Side chain swaps in a minibinder against LytO

The target is the peptidase C51 domain of the probable autolysin LytO from Staphylococcus aureus.

Target sequence: KNEFIEWLKTSEGKQFNVDLWYGFQCFDYANAGWKVLFGLLLKGLGAKDIPFANNFDGLATVYQNTPDFLAQPGDMVVFGSNYGAGYGHVAWVIEATLDYIIVYEQNWLGGGWTDGIEQPGWGWEKVTRRQHAYDFPMWFIR

Starting sequence of the 90-residue binder: NEEKKSIYKTFENMFDEFYKNFKKAFSRKTGGNKDKIKALEELYEDSKKELKDLYDEIVDKKPVDEFESELILLMEEKSKKFKDLYDKHV

Modelled complex:
């Protein structure tokens, strides 16, 4: 766990394209971290599918946000269909309080898209540290 | 349809666990107020029925990916309704 947290910190400012399609997506960063933890890739058409399309037995537990839920460093957080043009959003939690989470994430601003072909000036968005409020719906994979 | 049934059971289990945890927080914040708890229980029962009704409607009609997506959207809708109820009473 401590090794993964250090990997997250060193990943800031980098870009990850694990599937080699559509540039540097939030899902690609989630997969980069999942590979570090388990050597496996996540399933799902979009980020919002991750909690439901994957069998986490023996690896992790899925939690849905409730008013008293406290996220932890190392959690994968998943946002619903109001984000990512309906695909959802996914990030890695680095800090949390009961009032907010702080994540490392890719493509929150939509700047990670390269339309399947990398072009100068496109795909500009890098892994960035950002604060988010807890939301409904929201899921945490621990 | 065995895959879809397994997916539905996963959604049902996740929803029930969410409700259990949500009710715990809701009860604490409302001081166990019986009328507010009744409203929460009604939302839960109505939401469970909607989940089952949606499953029954689409299990034989939709491919797996569309089936899952519709269930996710319903879960998102219900999550927002639970939050709205919390904000109203807490």
């Amino acid at each position: 766990k401590n090794e993964f947290i250090e990997w997250l910190k060193t990943s800031e400012g980098k870009q990850f394209n694990v599937d080699l399609w559509y540039g540097f997506q939030c899902f690609d960063y989630a997969n980069a971290g999942w590979k570090v933890l388990f050597g496996l890739l996540l399933k799902g058409l979009g980020a919002k599918d991750i909690p439901f399309a994957n069998n986490f037995d023996g690896l992790a537990t899925v939690y849905q946000n409730t008013p008293d839920f406290l996220a932890q460093p190392g959690d994968m957080v998943v946002f619903g269909s109001n984000y990512g043009a309906g695909y959802g959003h996914v990030a890695w939690v680095i800090e949390a309080t009961l009032d907010y989470i702080i994540v490392y994430e890719q493509n929150w601003l939509g700047g990670g898209w390269t339309d399947g072909i990398e072009q100068p000036g496109w795909g500009w968005e890098k892994v960035t540290r950002r604060q988010h409020a807890y939301d409904f719906p929201m899921w945490f994979i621990r | 349809n065995e895959e879809k049934k397994s997916i539905y059971k996963t959604f049902e289990n996740m929803f029930d666990e969410f409700y259990k945890n949500f009710k715990k927080a809701f009860s604490r914040k409302t001081g166990g107020n019986k009328d507010k708890i009744k409203a929460l229980e009604e939302l839960y029962e109505d939401s469970k029925k909607e989940l089952k009704d949606l499953y029954d409607e689409i299990v034989d009609k939709k491919p797996v990916d569309e089936f899952e997506s519709e269930l996710i959207l319903l879960m998102e809708e219900k999550s927002k309704k639970f939050k709205d109820l919390y904000d109203k009473h807490v």

All structures and effects on binding described here are computed predictions of the interface, not measurements.

Would swapping the binder's Phe18 to Tyr and Ile72 to Trp hurt how it sticks to the target? Yes, it is predicted to hurt badly. In the starting parent sequence, Phe18 on helix 1 rests against the target's Gln64 and Thr66, and Ile72 on helix 3 against its Asp49 and Phe52. The mutant cannot be placed reliably. Added bulk may crowd the interface, but neither swap can be blamed alone.

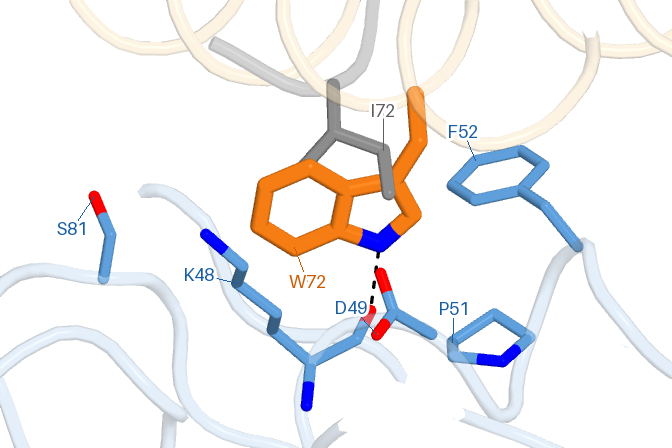
Ile72 to Trp near target Lys48, Asp49 and Phe52, with the old side chain gray, the new one orange and target residues blue. Dashes in these pictures mark polar contacts in a single prediction; only those that persist from model to model count as bonds in the text.

Consider binder Asn21 to Tyr. Does it raise, lower or preserve binding? It lowers predicted binding sharply. Asn21 only grazes target Thr66, and the mutant has no dependable docking position, so the contacts leave the loss unexplained.

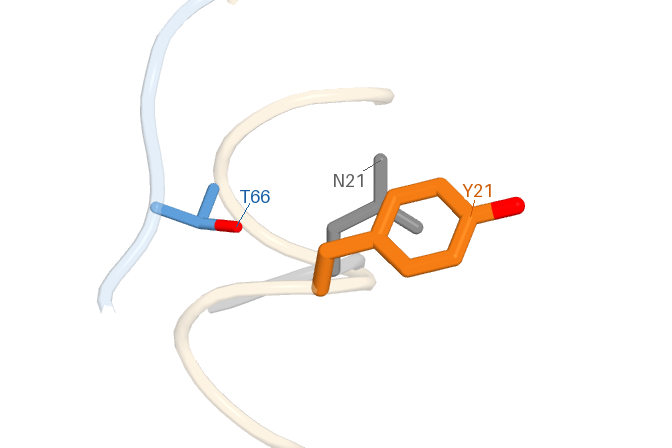
Asn21 to Tyr beside target Thr66.

Would you expect Tyr86 to Val to help the binder engage? No, it should hinder engagement greatly. Tyr86, late in helix 3, lies against target Pro67, and aromatic rings often pair well with proline. With valine the binding arrangement becomes uncertain, suggesting that this parent sequence depends on that contact.

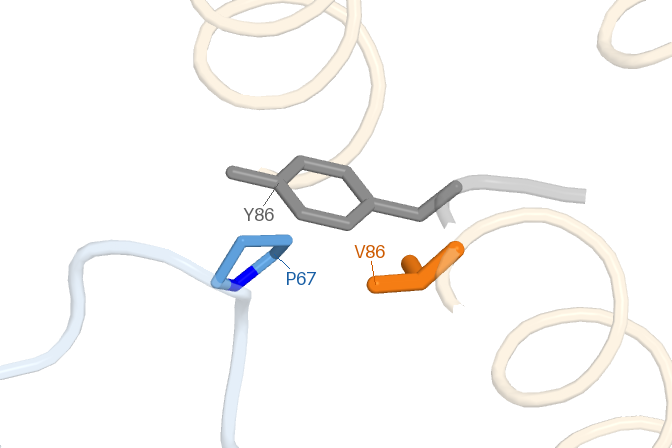
Tyr86 to Val beside target Pro67.

Is there any benefit from binder Ala25 to Met? None, it is a serious predicted liability. Ala25 on helix 1 sits against the target's loop residues Pro67 and Asp68. A long side chain may not fit there, though the mutant's placement is too doubtful to confirm this.

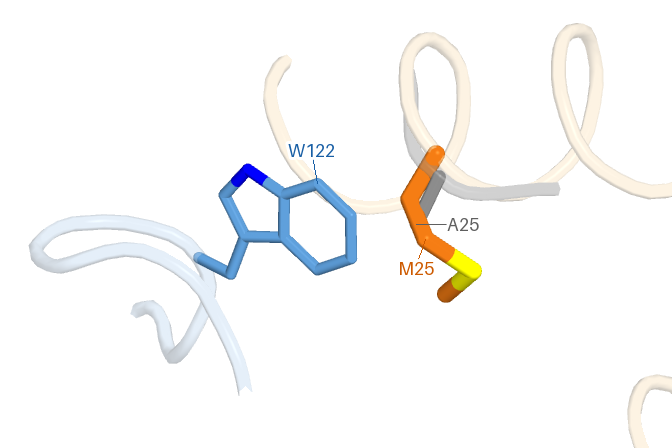
Ala25 to Met, with the old binder laid onto the new pose and target Trp122 drawn.

Does Tyr86 to Ile make this a better binder? No, a far worse one in the prediction. As with valine, no convincing complex forms. A slightly larger branched side chain apparently cannot replace the ring against target Pro67 in this parent sequence either.

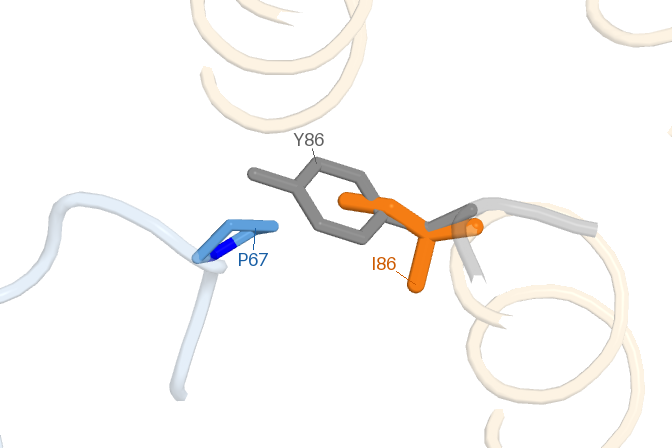
Tyr86 to Ile beside target Pro67.

Would binder Glu68 to Leu hurt binding? No, it should help a great deal, actually. Glu68 on helix 3 holds a negative charge near the target's equally negative Asp49, whereas leucine nestles against that residue. Trading repulsion for packing probably explains the gain. This mutant becomes the parent sequence.

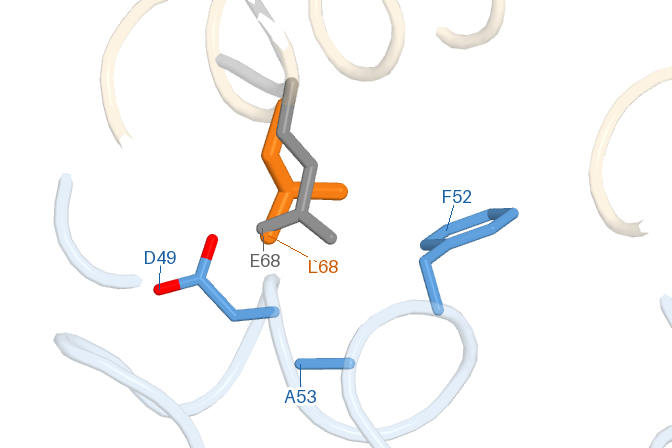
Glu68 to Leu near target Asp49, Phe52 and Ala53.

Take binder Ile72 to Gln. Does binding rise, fall or hold? It is predicted to fall. Isoleucine touches the target's Lys48, Asp49 and Phe52, and glutamine loses Asp49. Binder Leu68 now reaches target Ala53 and binder Ser69 hydrogen bonds to target Lys48, without making up the difference. A long polar side chain may be costly to bury here.

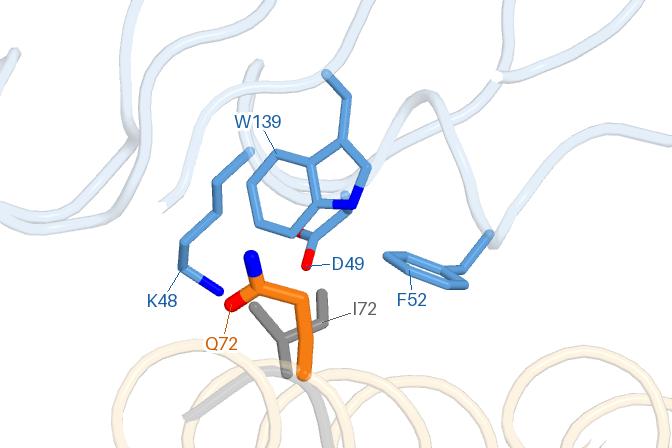
Ile72 to Gln among target Lys48, Asp49, Phe52 and Trp139.

Would you expect Tyr86 to Ile to help the binder now that it carries Leu68? No, predicted engagement seems unaffected. Isoleucine keeps the contact with target Pro67. Binder Ser79 gains a hydrogen bond to target Gln64, while binder Ala25 parts from target Asp68. Plausibly, an interface relieved of charge repulsion can absorb a previously damaging swap. The parent sequence keeps Tyr86.

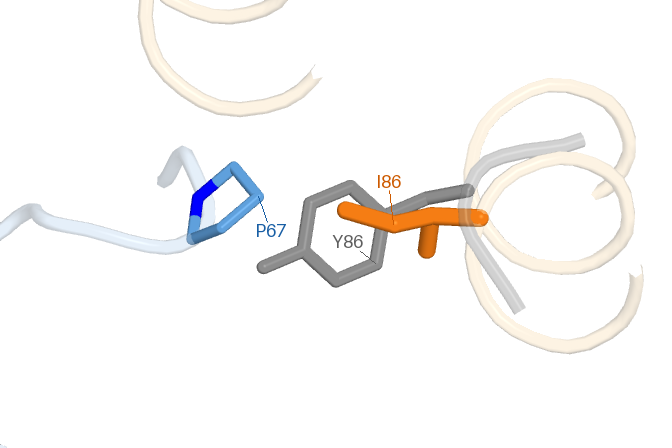
Tyr86 to Ile next to target Pro67.

Does any benefit come from binder Ile72 to Ser together with Glu76 to Phe? None, the pair is a major predicted liability, leaving no trustworthy pose. Glu76 lies against the target's Gly80, Ser81 and Pro137, hydrogen bonding to both the backbone and side chain of Ser81. A phenyl ring cannot make those bonds, a possible cause, although neither swap is isolated here.

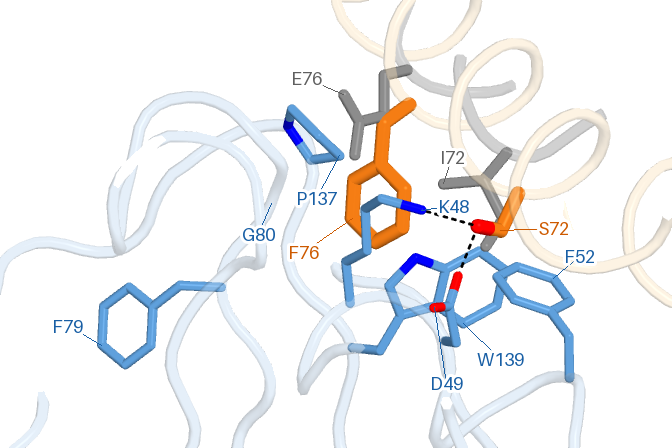
Glu76 to Phe and Ile72 to Ser, with target residues including Lys48, Phe52, Gly80 and Pro137.

Do Phe11 to Met and Lys80 to Leu make this a better binder? Yes, slightly, by the prediction. Methionine on helix 1 takes over the ring's contact with target Phe52. On helix 3, lysine skims the target's Asn82, Phe136 and Pro137, and leucine skims only Phe136. Binder Phe18 also picks up target Asn65. The credit cannot be divided, and both swaps enter the parent sequence.

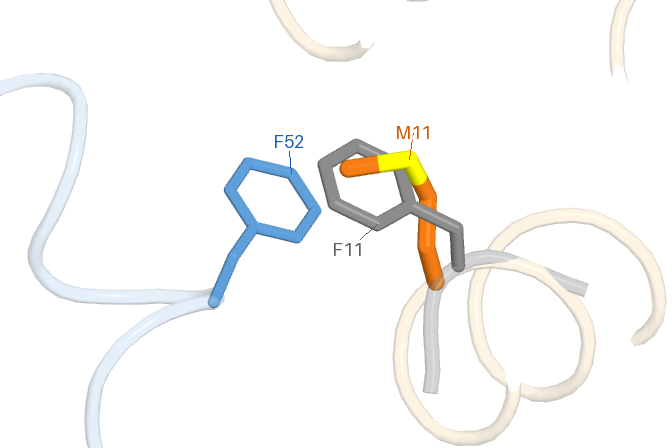
Phe11 to Met beside target Phe52.

Would Met14 to Ala with Phe18 to Tyr weaken the binder's hold? Yes, it is predicted to. Met14 on helix 1 spans target Phe52 and Val62, but alanine reaches only Phe52. Tyrosine keeps the old ring's contacts with target Gln64, Asn65 and Thr66. Target Phe52 also loses binder Ile72 while gaining binder Thr10. Either lost hydrophobic packing or the added hydroxyl could be responsible.

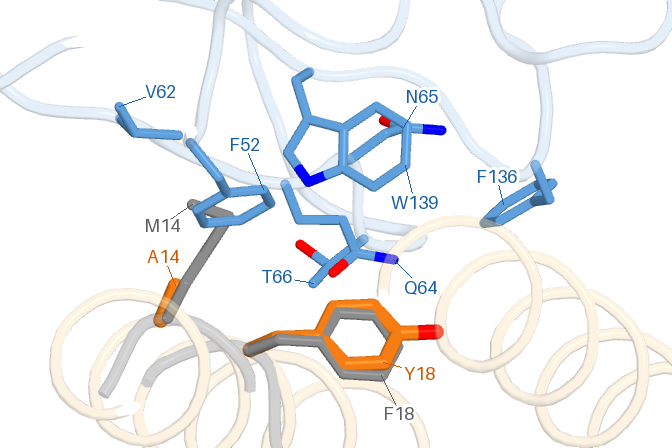
Phe18 to Tyr and Met14 to Ala near target Phe52, Val62, Gln64, Asn65 and Thr66.

Consider binder Ser69 to Glu plus Met75 to Ile, both on helix 3. Do they raise, lower or preserve binding? They are expected to preserve it. Glutamate turns a glancing contact with target Lys48 into a salt bridge, and isoleucine meets target Phe52 as methionine does. Surface salt bridges often yield little because water competes for the charges. Neither swap is kept.

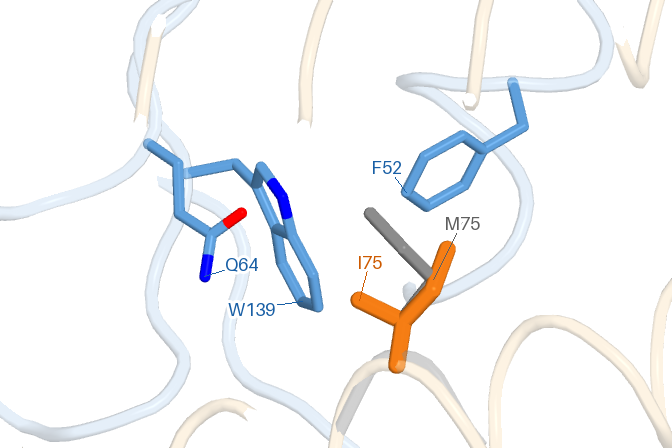
Met75 to Ile near target Phe52, Gln64 and Trp139.

Would you expect Met14 to Ile to help the binder engage? Yes, it should help. Both side chains touch target Phe52 and Val62, but the less flexible isoleucine may fill that space at lower cost. Binder Ser69 gains a hydrogen bond to target Lys48 and binder Leu80 settles onto target Phe136, while binder Ala25 leaves target Pro67. The swap joins the parent sequence.

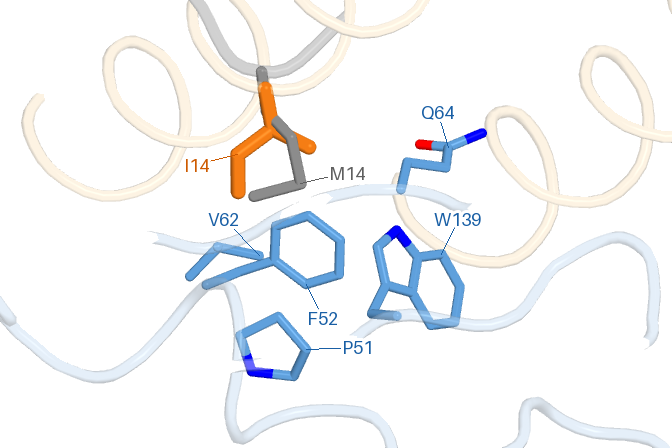
Met14 to Ile near target Pro51, Phe52 and Val62.

Is there any binding benefit from binder Ile72 to Ser alone? No benefit and no harm are predicted. Isoleucine leans on target Lys48 and Phe52, whereas serine hardly reaches Phe52. The binder's Ser69 loses its hydrogen bond, but its Phe18 and Phe22 gain target Phe136. Perhaps a small polar residue escapes the burial cost suggested for glutamine. Ile72 stays.

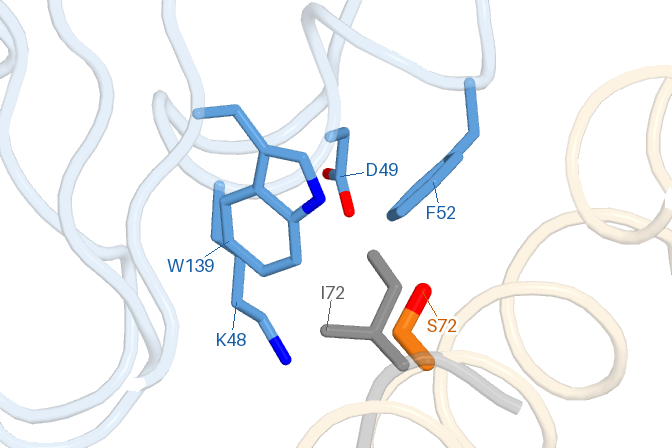
Ile72 to Ser among target Lys48, Asp49, Phe52 and Trp139.

Does Met75 to Leu make this a better binder? No, its computed binding is much the same. Leucine still meets target Phe52, although binder Leu68 slips off that ring. The position seems to accept several medium-sized hydrophobic residues, and Met75 remains.

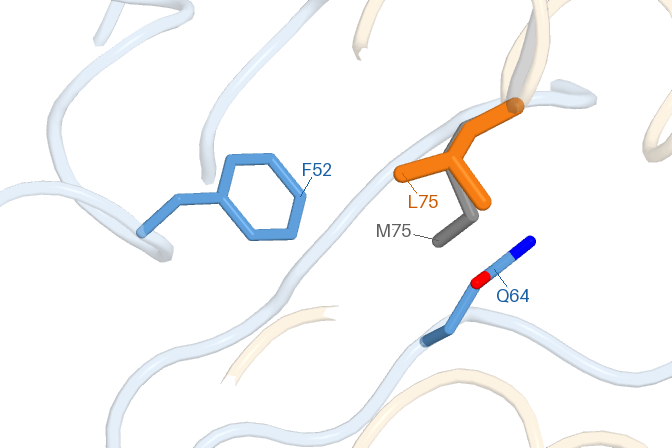
Met75 to Leu beside target Phe52 and Gln64.

Would binder Lys78 to Leu hurt binding? No, the prediction shows no real effect. Neither side chain makes lasting contact with the target from this spot on helix 3. Shifts elsewhere appear to cancel out, as when target Phe136 gains binder Phe18, Phe22 and Ser79 but loses Leu80. The parent sequence is unchanged.

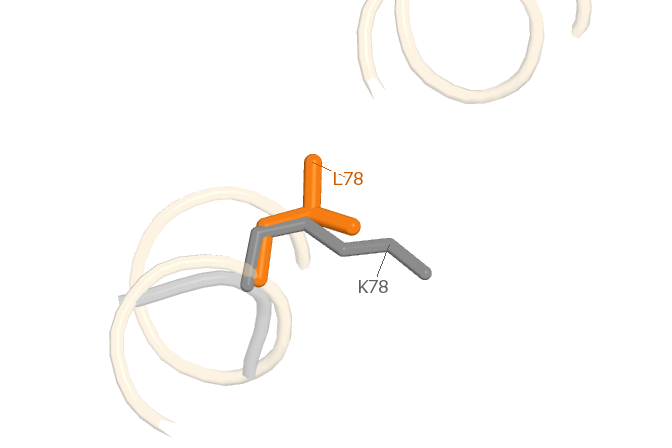
Lys78 to Leu, with no target residue close enough to be drawn.

Take binder Ile14 to Trp. Does it strengthen, weaken or preserve binding? It weakens predicted binding severely. Tryptophan keeps target Phe52 and Val62 and adds Pro51, but other contacts rearrange. Despite some gains, the binder's Phe18, Phe22 and Leu68 lose the target's Asn65, Thr66 and Asp49, respectively. The bulky ring probably pushes the helices out of their seat.

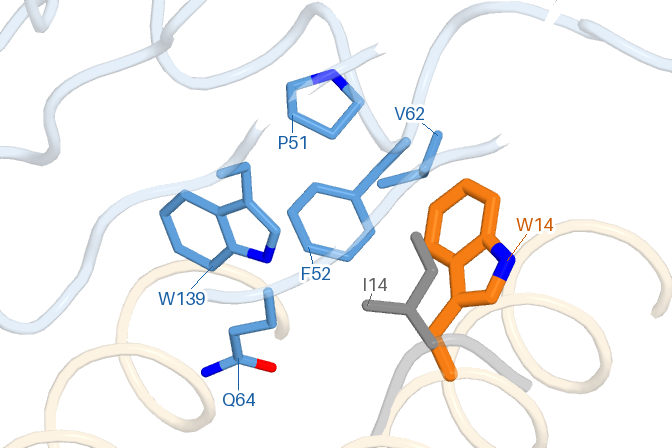
Ile14 to Trp near target Pro51, Phe52 and Val62.

Would you expect Met11 to Leu to help the binder engage? No, modelled engagement seems unaffected. Leucine covers target Phe52 as methionine does, with small contact gains and losses elsewhere, so either hydrophobic side chain appears to serve. The swap is not carried forward.

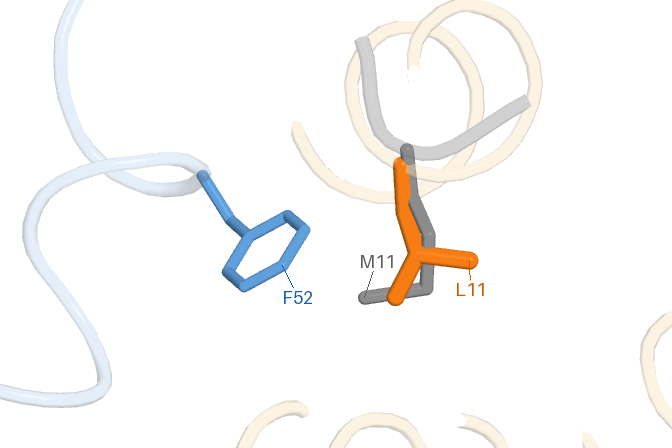
Met11 to Leu beside target Phe52.

The best design overall carries Phe11 to Met, Met14 to Ile, Glu68 to Leu and Lys80 to Leu. Its interface is confidently modelled, and it is predicted to bind far better than the start.

Final sequence: NEEKKSIYKTMENIFDEFYKNFKKAFSRKTGGNKDKIKALEELYEDSKKELKDLYDEIVDKKPVDEFLSELILLMEEKSLKFKDLYDKHV

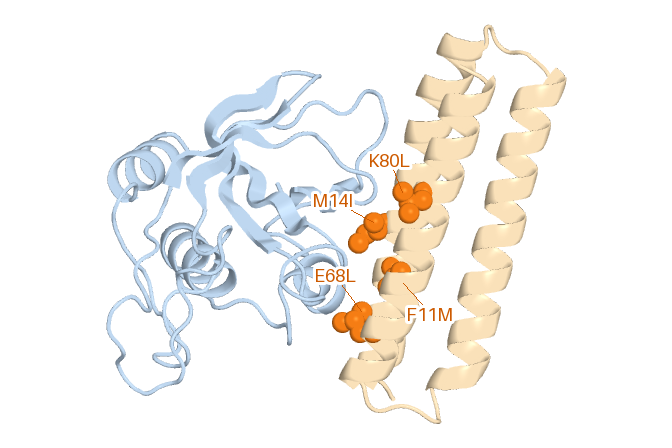
The whole final complex, with the target pale blue, the binder pale orange and side chains that differ from the start as orange spheres.

The predictions favor a binder that surrounds target Phe52 with medium-sized hydrophobic side chains at positions 11, 14, 68, 72 and 75. The clearest preferences are leucine over glutamate at binder position 68, beside target Asp49, and isoleucine at 14, bridging target Phe52 and Val62. Binder positions 11 and 75 accept similar hydrophobic residues, and 72 tolerates serine in the best design.

Along the target's loops, the favored binder keeps aromatic Phe18, Phe22 and Tyr86 against the stretch from target Gln64 to Pro67. Its Arg28 forms a salt bridge with target Asp68, its Glu76 hydrogen bonds to target Ser81, and its Ser79, Leu80 and Lys83 cover target Phe136 and Pro137, though most of these roles are not tested singly.

In the binder, the predictions argue against a negative charge at 68, tryptophan at 14 and glutamine at 72, and, at least in the starting sequence, against tyrosine at 21, methionine at 25 or losing the ring at 86. Alanine at 14, tyrosine at 18, tryptophan at 72 and phenylalanine at 76 are also suspect, but appear only in paired swaps.